# Fitting a nanobody to a bacterial DUF4198 protein

The site on this bacterial DUF4198 domain-containing protein mixes charged and nonpolar side chains across strands, short helices and loops. Covering such a surface displaces water from both kinds of group. The chemical problem is to profit from burying the nonpolar ones while compensating the polar ones for the water they lose.

Target sequence: MKRLILLGTFIALAAGSAFAHHGWSEYQADKPLDLSGTIEQAGYEQPHGFVRLKTAGKTWLVVLAPPSRMESRGLPPDKLVPGQKASVHGYPHRSKGDELRAERITIEGKTTELR

Starting nanobody (VHH) sequence: EVQLVESGGGVVQPGGSLRLSCAASGFIISSYTMYWYRQAAGIERELIASINRAGTTRYVDSVKGRFTISRDNSENTMYLQMNSLRAEDTGLYYCARLPIIPLSGRSKYILTTLYWGQGTLVTVSS

In silico complex, binder last:
Amino acid sequence: MKRLILLGTFIALAAGSAFAHHGWSEYQADKPLDLSGTIEQAGYEQPHGFVRLKTAGKTWLVVLAPPSRMESRGLPPDKLVPGQKASVHGYPHRSKGDELRAERITIEGKTTELR
Amino acid sequence: EVQLVESGGGVVQPGGSLRLSCAASGFIISSYTMYWYRQAAGIERELIASINRAGTTRYVDSVKGRFTISRDNSENTMYLQMNSLRAEDTGLYYCARLPIIPLSGRSKYILTTLYWGQGTLVTVSS
């Protein structure tokens, strides 16, 4: 049986595209968070990539960077897959309680700056 | 039509070995990053190993030194050699490929949704 597990629900909810156009002002720069967890789903797409990061308390929607920035800084799409462990440093959204925009992401001991 | 078919699972004793195969059709296996996952009962699938286009391999800590991923491009097949098996290695083993969605223009980017095989069962018990 072939199973294409699409991020169709998350693609349809690609609210990240709207946030990509507004930059960092929608996030609480005075309240940085460090999250660690396992990627449940990911998108490597315009205007910003994302991961859904399962942490001990809850799953976060983590807004990343545009694909060209991620690629040029050494974060290719094959690192953003289900089951991948990751840590992020970023800032929570002002009004969406489970959303964070990452300034940097660490996978397998390598930190990629996203800002 | 992309297809991935795992085989080679079975029942082995602790300390034993198995070699899993992932036969690919509908694409050239060396053109993509390929992955091995496993799933124990009641647990989400766990990424355990990958091999990229250049042949660079990566493993999670729990399998490093025991498992070896490889591929044979003439057979369009990826392998997972599993040595020194433990009871915690019991589960369904899946191979997976990173999907690429071709569109017009160069800025289209893939969704990191993996194509999956059907799985092959590995049971490690005394």

Every structure here is computed, and every effect on binding is a judgment from a modelled interface rather than a measurement. Each design applies one or more swaps to the reference, meaning the best design so far. Residues are numbered sequentially along each chain, not by an antibody scheme.

## 1. I110->L + Y115->P

Both swaps lie in the binder's CDR3, where I110 grazes target Y44 and Y115 has no lasting contact. Predicted binding is much weaker, and the design cannot be placed reliably on the target. Proline restricts the backbone and removes its amide hydrogen, so it may distort the loop, though the two swaps are not separated here.

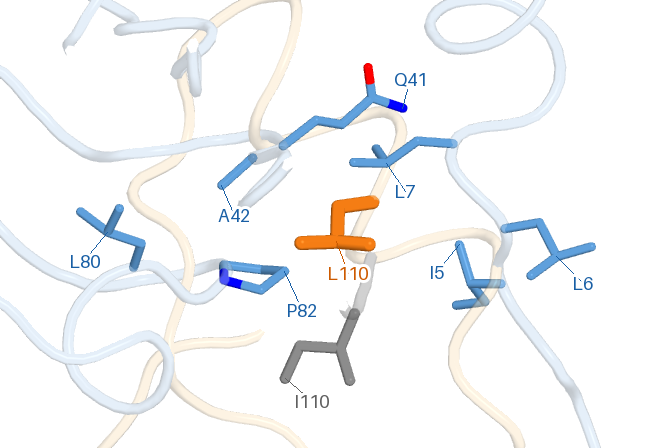
I110->L overlaid on the reference pose near target Q41, A42, L80 and P82, with the old side chain gray, the new one orange and target residues blue. In every panel, a dashed line is a polar contact in that particular model; only those that persist from model to model count as bonds in the text.

## 2. Y35->R

In CDR1, Y35 hydrogen-bonds to the backbone of target D78 and rests against D78 and V81. With arginine here, predicted affinity decreases sharply. No dependable binding arrangement emerges. A positive charge might seem a natural partner for aspartate, but a flexible, charged chain probably cannot reproduce the ring's fit against valine or the placement of its hydroxyl.

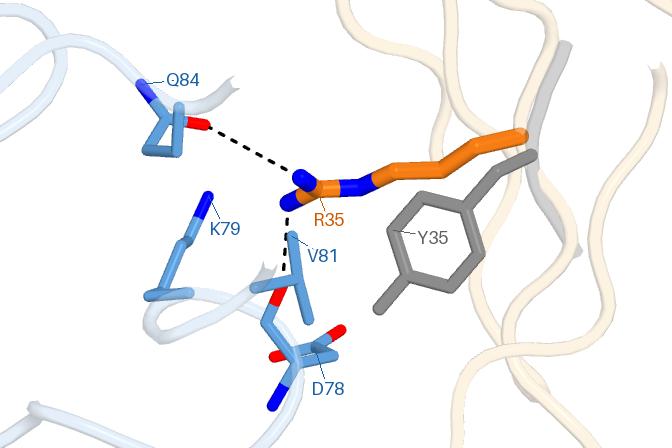
Y35->R beside target D78, K79, V81 and Q84.

## 3. T112->Y

T112 in CDR3 lies against target A42. Predicted binding is about the same with tyrosine, so the starting design remains the reference. The binder shifts, and the new ring only brushes target L4 and A42. Its extra surface apparently finds no snug place to settle.

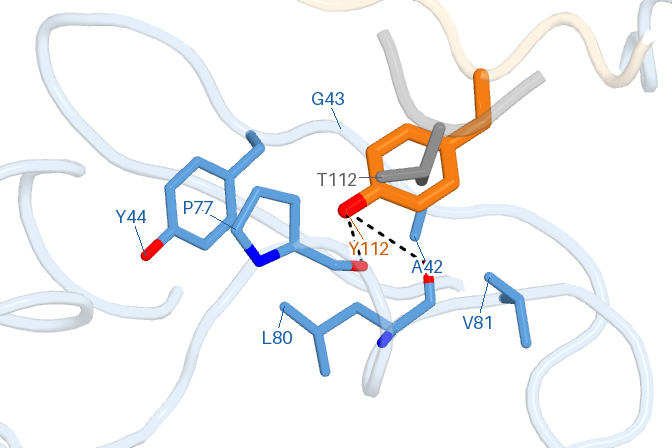
T112->Y with target A42, Y44, P77, L80 and V81.

## 4. T113->M

The next CDR3 residue, T113, makes no consistent contact with the target. The methionine design is a poorer predicted binder, and its position on the target becomes uncertain. The contacts do not explain the loss.

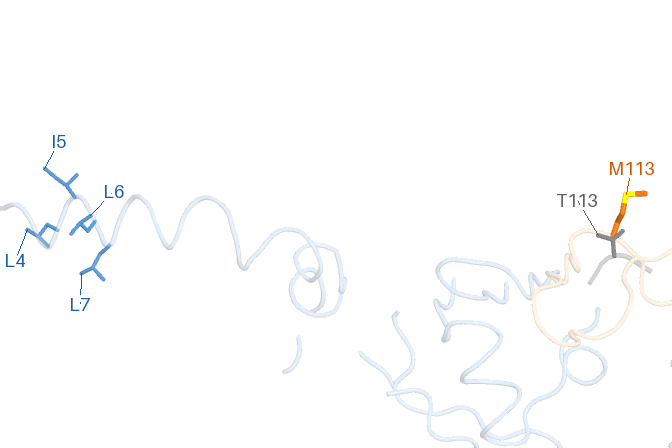
T113->M near target L4, I5, L6 and L7.

## 5. Y115->F

This swap removes the hydroxyl from Y115, a CDR3 residue without a regular target partner. Predicted affinity is essentially unchanged. F115 also stays clear of the target, while a shift in pose brings binder E44 near the like-charged target E40. The hydroxyl seems dispensable, but the swap is not carried forward.

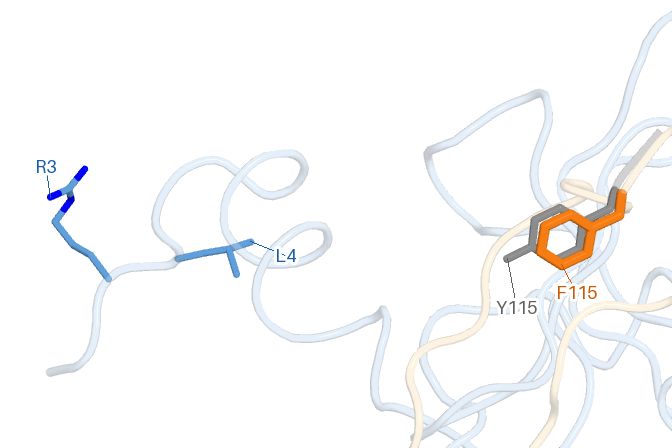
Y115->F with target R3 and L4.

## 6. L98->E

L98, near the start of CDR3, presses against target D78. Glutamate weakens predicted binding and leaves no well-defined complex. A likely reason is that it exchanges a nonpolar packing surface for a group that is costly to bury, with the added burden of repulsion from the aspartate.

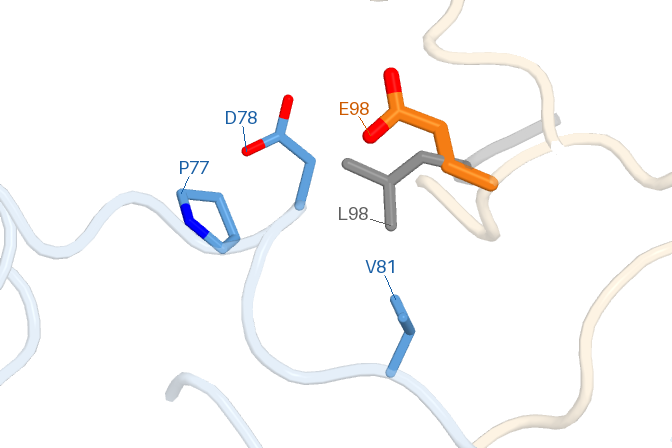
L98->E beside target P77, D78 and V81.

## 7. T113->H

Histidine now replaces T113, the CDR3 threonine with no persistent contact. The design is neither a better nor a poorer predicted binder, and the reference stands. The pose moves, but H113 finds no partner. Why this position accepts histidine more readily than methionine is not evident from the contacts.

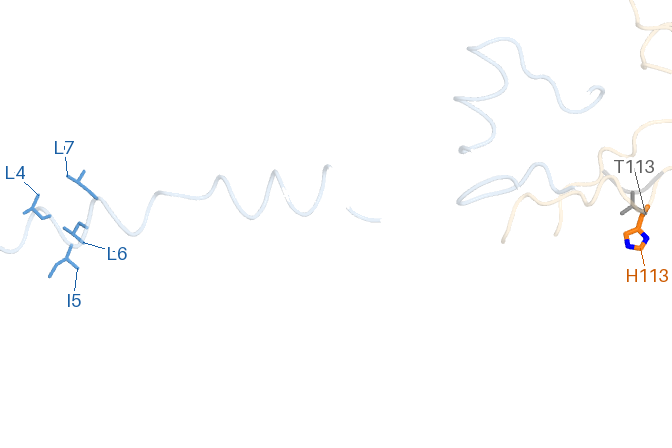
T113->H near target L4, I5, L6 and L7.

## 8. L98->R + L114->Q

Two CDR3 leucines become polar: L98, which touches target D78, and L114, which leans on target P82. Predicted affinity decreases greatly, with no credible pose remaining. Loss of nonpolar packing at both places is a plausible cause, although each swap's share is unknown.

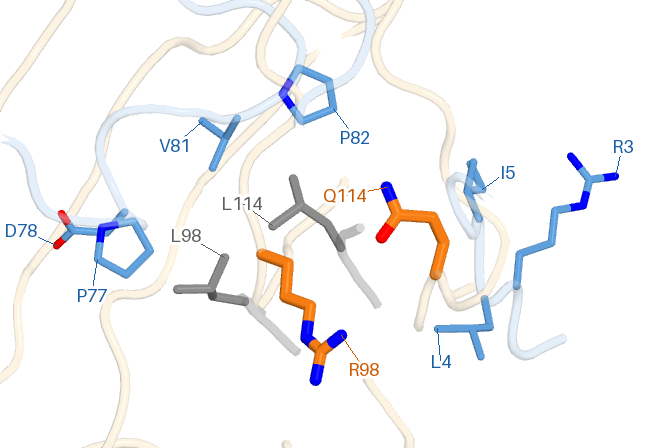
L98->R + L114->Q overlaid on the reference pose, with target residues including P77, D78, V81 and P82.

## 9. Y35->R + L98->H

Y35 of CDR1 and L98 of CDR3 converge on target D78, and the tyrosine also reaches target V81. This design is a far poorer predicted binder, and its complex cannot be modelled with confidence. Y35->R alone already causes a large loss, so little can be inferred about the histidine.

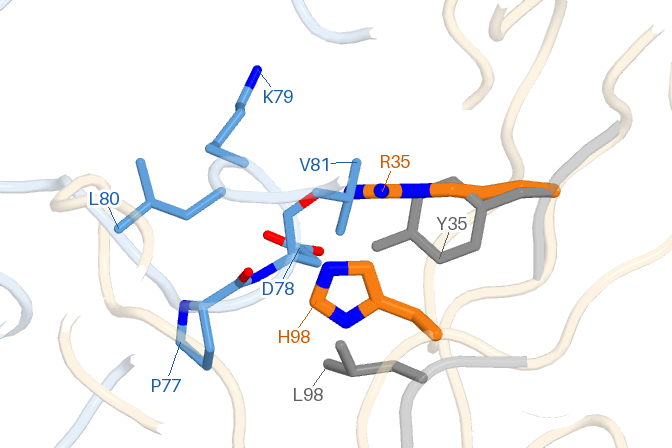
Y35->R + L98->H overlaid on the reference pose beside target P77 through V81.

## 10. P99->E

P99 sits in CDR3 without engaging the target steadily. Predicted affinity increases with glutamate, and this design becomes the reference.

E99 forms a salt bridge with target R3. The pose also shifts, bringing binder Q3 against target M1 and binder I100 against target P77. The gain may come from the charge pair, from releasing proline's constraint on the loop, or from both.

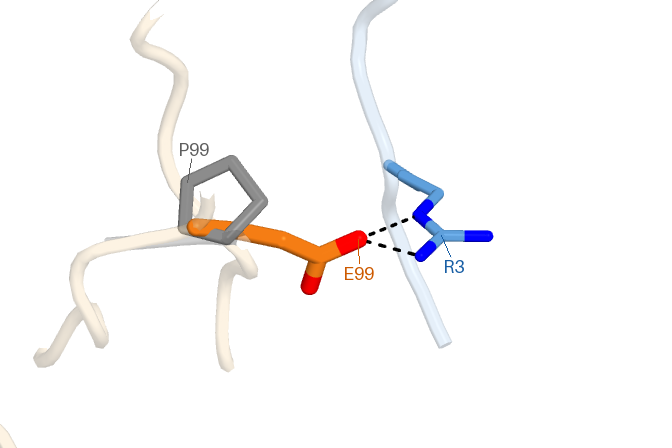
P99->E with target R3.

## 11. Y59->A

Y59 in CDR2 has no stable contact with the target. Trimming it to alanine leaves predicted binding about level, and the reference keeps its tyrosine. A59 lightly touches target E108, and binder Q3 loses its contact with target M1. Neither the ring nor that peripheral contact appears to matter much.

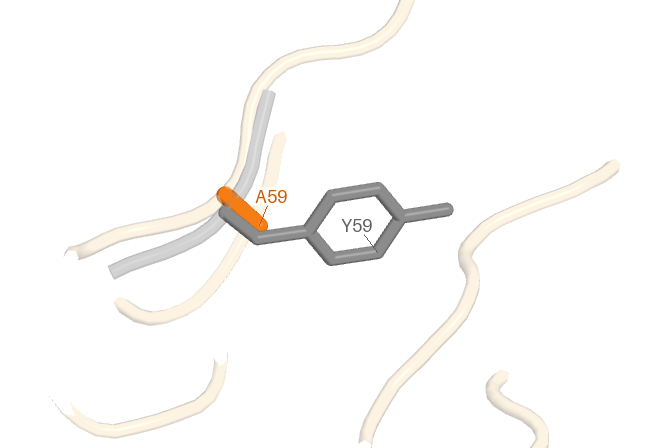
Y59->A, with no target residue near enough to be drawn.

## 12. T112->E

In the current reference, T112 of CDR3 pairs backbone to backbone with target A42, and its side chain hydrogen-bonds to the backbones of target A42 and L80. Predicted binding is weaker with glutamate.

E112 lies against A42 and L80 without those hydrogen bonds, and binder R58 no longer packs against target E108. Glutamate cannot donate a hydrogen bond as threonine does, and its charge probably sits poorly among nonpolar neighbors.

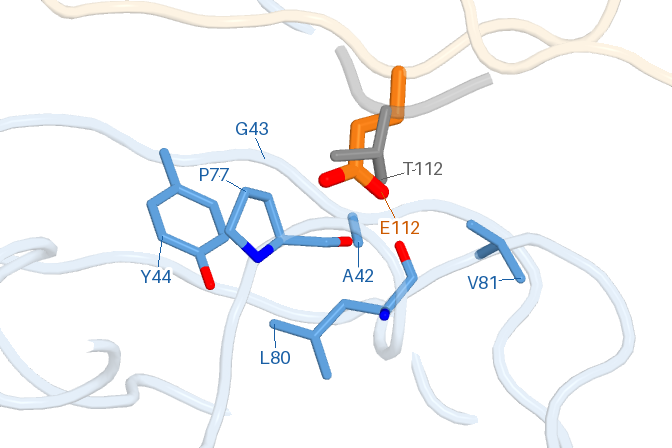
T112->E among target A42, Y44, P77, L80 and V81.

## 13. Y35->F + N52->D

Y35 in CDR1 bonds to the backbone of target D78 and touches target V81, while N52 in CDR2 just reaches D78. Together the swaps give a poorer predicted binder.

F35 keeps the valine contact but lacks the hydrogen bond, and D52 places a negative charge near D78. Binder Q3, R58 and I100 also lose their packing against target M1, E108 and P77, respectively. The missing hydroxyl, the repulsion or both could be responsible.

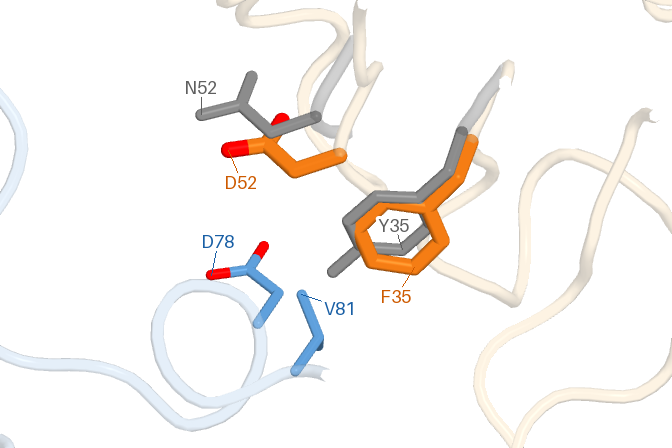
Y35->F + N52->D beside target D78 and V81.

## 14. Y35->M + N52->K

The same binder positions change again: methionine replaces the tyrosine that meets target D78 and V81, and lysine replaces the asparagine at the fringe of D78. Predicted affinity decreases steeply, and no reliable pose is found. Any attraction between lysine and aspartate seems unable to offset losing the tyrosine, and the lysine may itself fit badly.

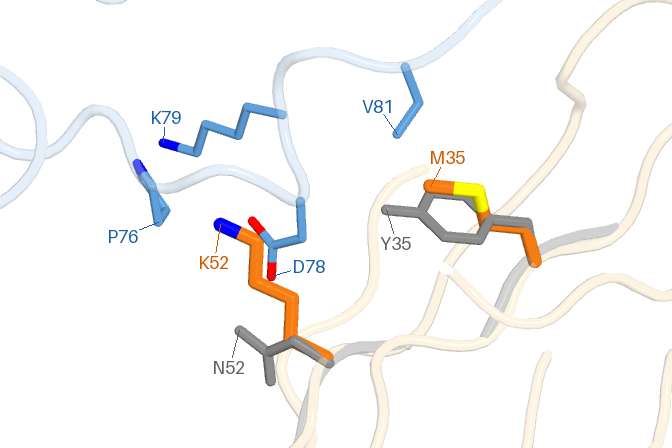
Y35->M + N52->K overlaid on the reference pose near target P76, D78, K79 and V81.

## 15. Y35->N + R58->F

Binder Y35 holds target D78 and V81. R58 in CDR2 packs and forms a salt bridge with target E108, although it also lies near the positive target K79. Replacing both makes predicted binding far weaker, and the binder's placement is unresolved. Asparagine is probably too short to stand in for tyrosine, and phenylalanine cannot make a salt bridge. This design does not distinguish the two effects.

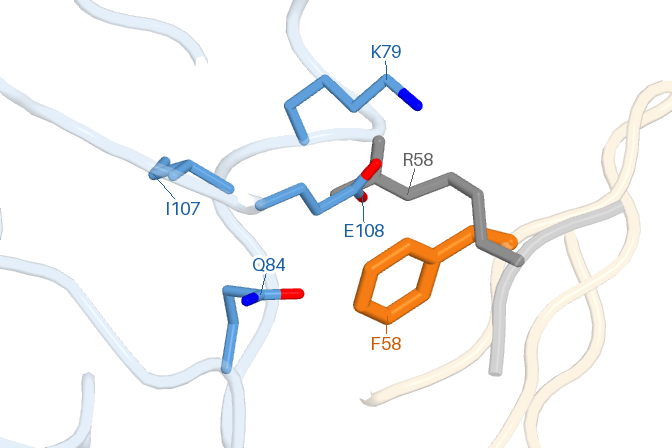
R58->F with target K79, Q84, I107 and E108.

## 16. L103->R + T112->I

Within CDR3, L103 has no regular target contact, whereas T112 hydrogen-bonds to the backbones of target A42 and L80. The result is a much better predicted binder, and both swaps join P99->E in the reference.

I112 gives up the side-chain hydrogen bonds, keeps the backbone pairing with A42, and nestles among target A42, Y44, P77, L80 and V81. A compact hydrocarbon plausibly suits this nonpolar pocket better than a hydroxyl, a carboxylate or a bulky ring. R103 has no steady partner, so the contacts point toward the isoleucine, but the gain can be assigned only to the pair.

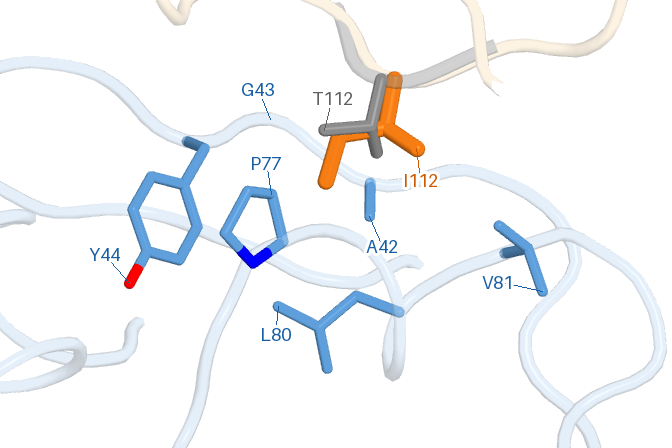
T112->I among target A42, Y44, P77, L80 and V81.

## 17. L114->F

L114 in CDR3 rests on target P82, and phenylalanine offers a larger nonpolar surface. Predicted affinity decreases by a wide margin. F114 touches target V81 as well as P82, so the contacts alone do not account for the result. The rigid ring may fit less comfortably than leucine beside the pocket occupied by binder I112.

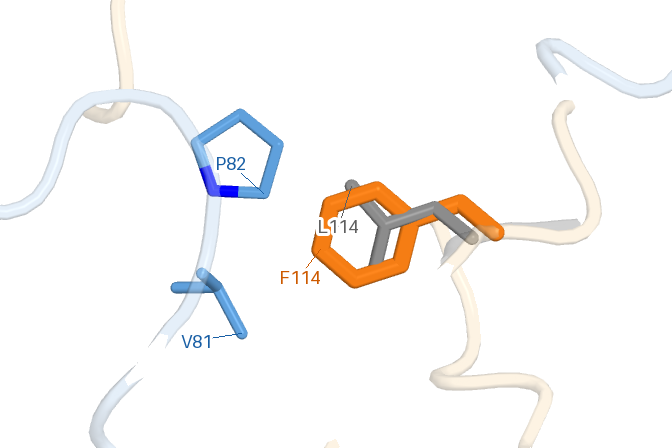
L114->F near target V81 and P82, with the reference binder overlaid on the new pose.

## 18. I110->G

I110 in CDR3 now makes a backbone-to-backbone hydrogen bond with target Y44, and glycine removes its side chain entirely. Predicted binding is stronger, making this design the reference.

G110 preserves the backbone bond. Elsewhere, binder R103 gains packing and a salt bridge with target E45, and binder Y109 settles against target P67. Less bulk or greater backbone freedom probably lets the loop bring these other side chains to the surface.

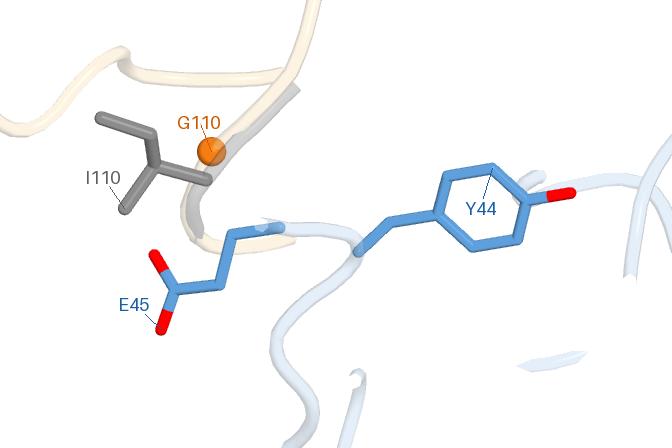
I110->G beside target Y44 and E45.

## What this target wants from a binder

The best design overall is design 18, which carries P99->E + L103->R + I110->G + T112->I. It is a far better predicted binder than the start, and its interface is modelled with confidence.

Final sequence: EVQLVESGGGVVQPGGSLRLSCAASGFIISSYTMYWYRQAAGIERELIASINRAGTTRYVDSVKGRFTISRDNSENTMYLQMNSLRAEDTGLYYCARLEIIPRSGRSKYGLITLYWGQGTLVTVSS

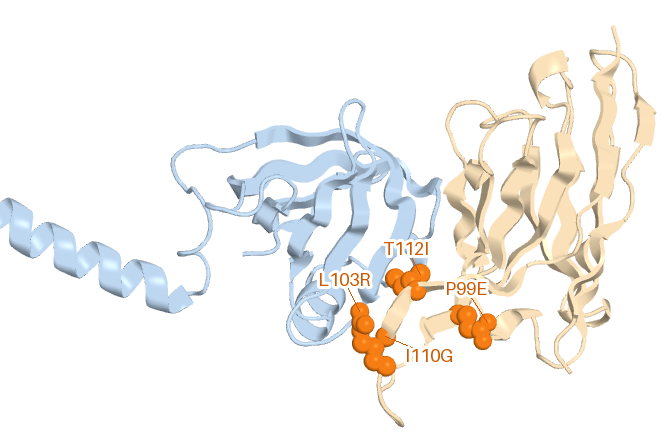
The whole final complex, with the target pale blue, the binder pale orange and side chains that differ from the start as orange spheres.

The predictions favor a CDR3 that pairs with a target strand, through backbone hydrogen bonds from binder positions 110 and 112 to target Y44 and A42. Glycine is preferred to isoleucine at 110, while a compact nonpolar side chain such as isoleucine appears to suit the pocket at 112. Around this core, binder I100 meets target P77, Y109 covers target Y44, E45 and P67, L111 touches target F50, and L114 rests on target P82.

Along the target stretch from D78 to Q84, the models favor hydrogen-bond donors supported by packing. Binder Y35 is the clearest case, since every design that replaces it has weaker predicted binding. Binder T33 and L98 also engage D78. In the framework, Y37 bonds to the backbone of target P82 and L47 covers target G83 and Q84, though neither is varied here.

Arginines at binder positions 58 and 103 complement target E108 and E45, but their separate contributions are untested. Glutamate is favored over proline at binder position 99, even though its salt bridge to target R3 is not among the final contacts.

The predictions argue against glutamate at binder position 98 or 112, arginine at 35, methionine at 113 and phenylalanine at 114. Proline at 115, glutamine at 114 and either charge at 52 are also suspect, though each appears only alongside another swap. Overall, the predictions favor side chains that match the local shape and polarity, and neither added bulk nor a nearby opposite charge is enough on its own.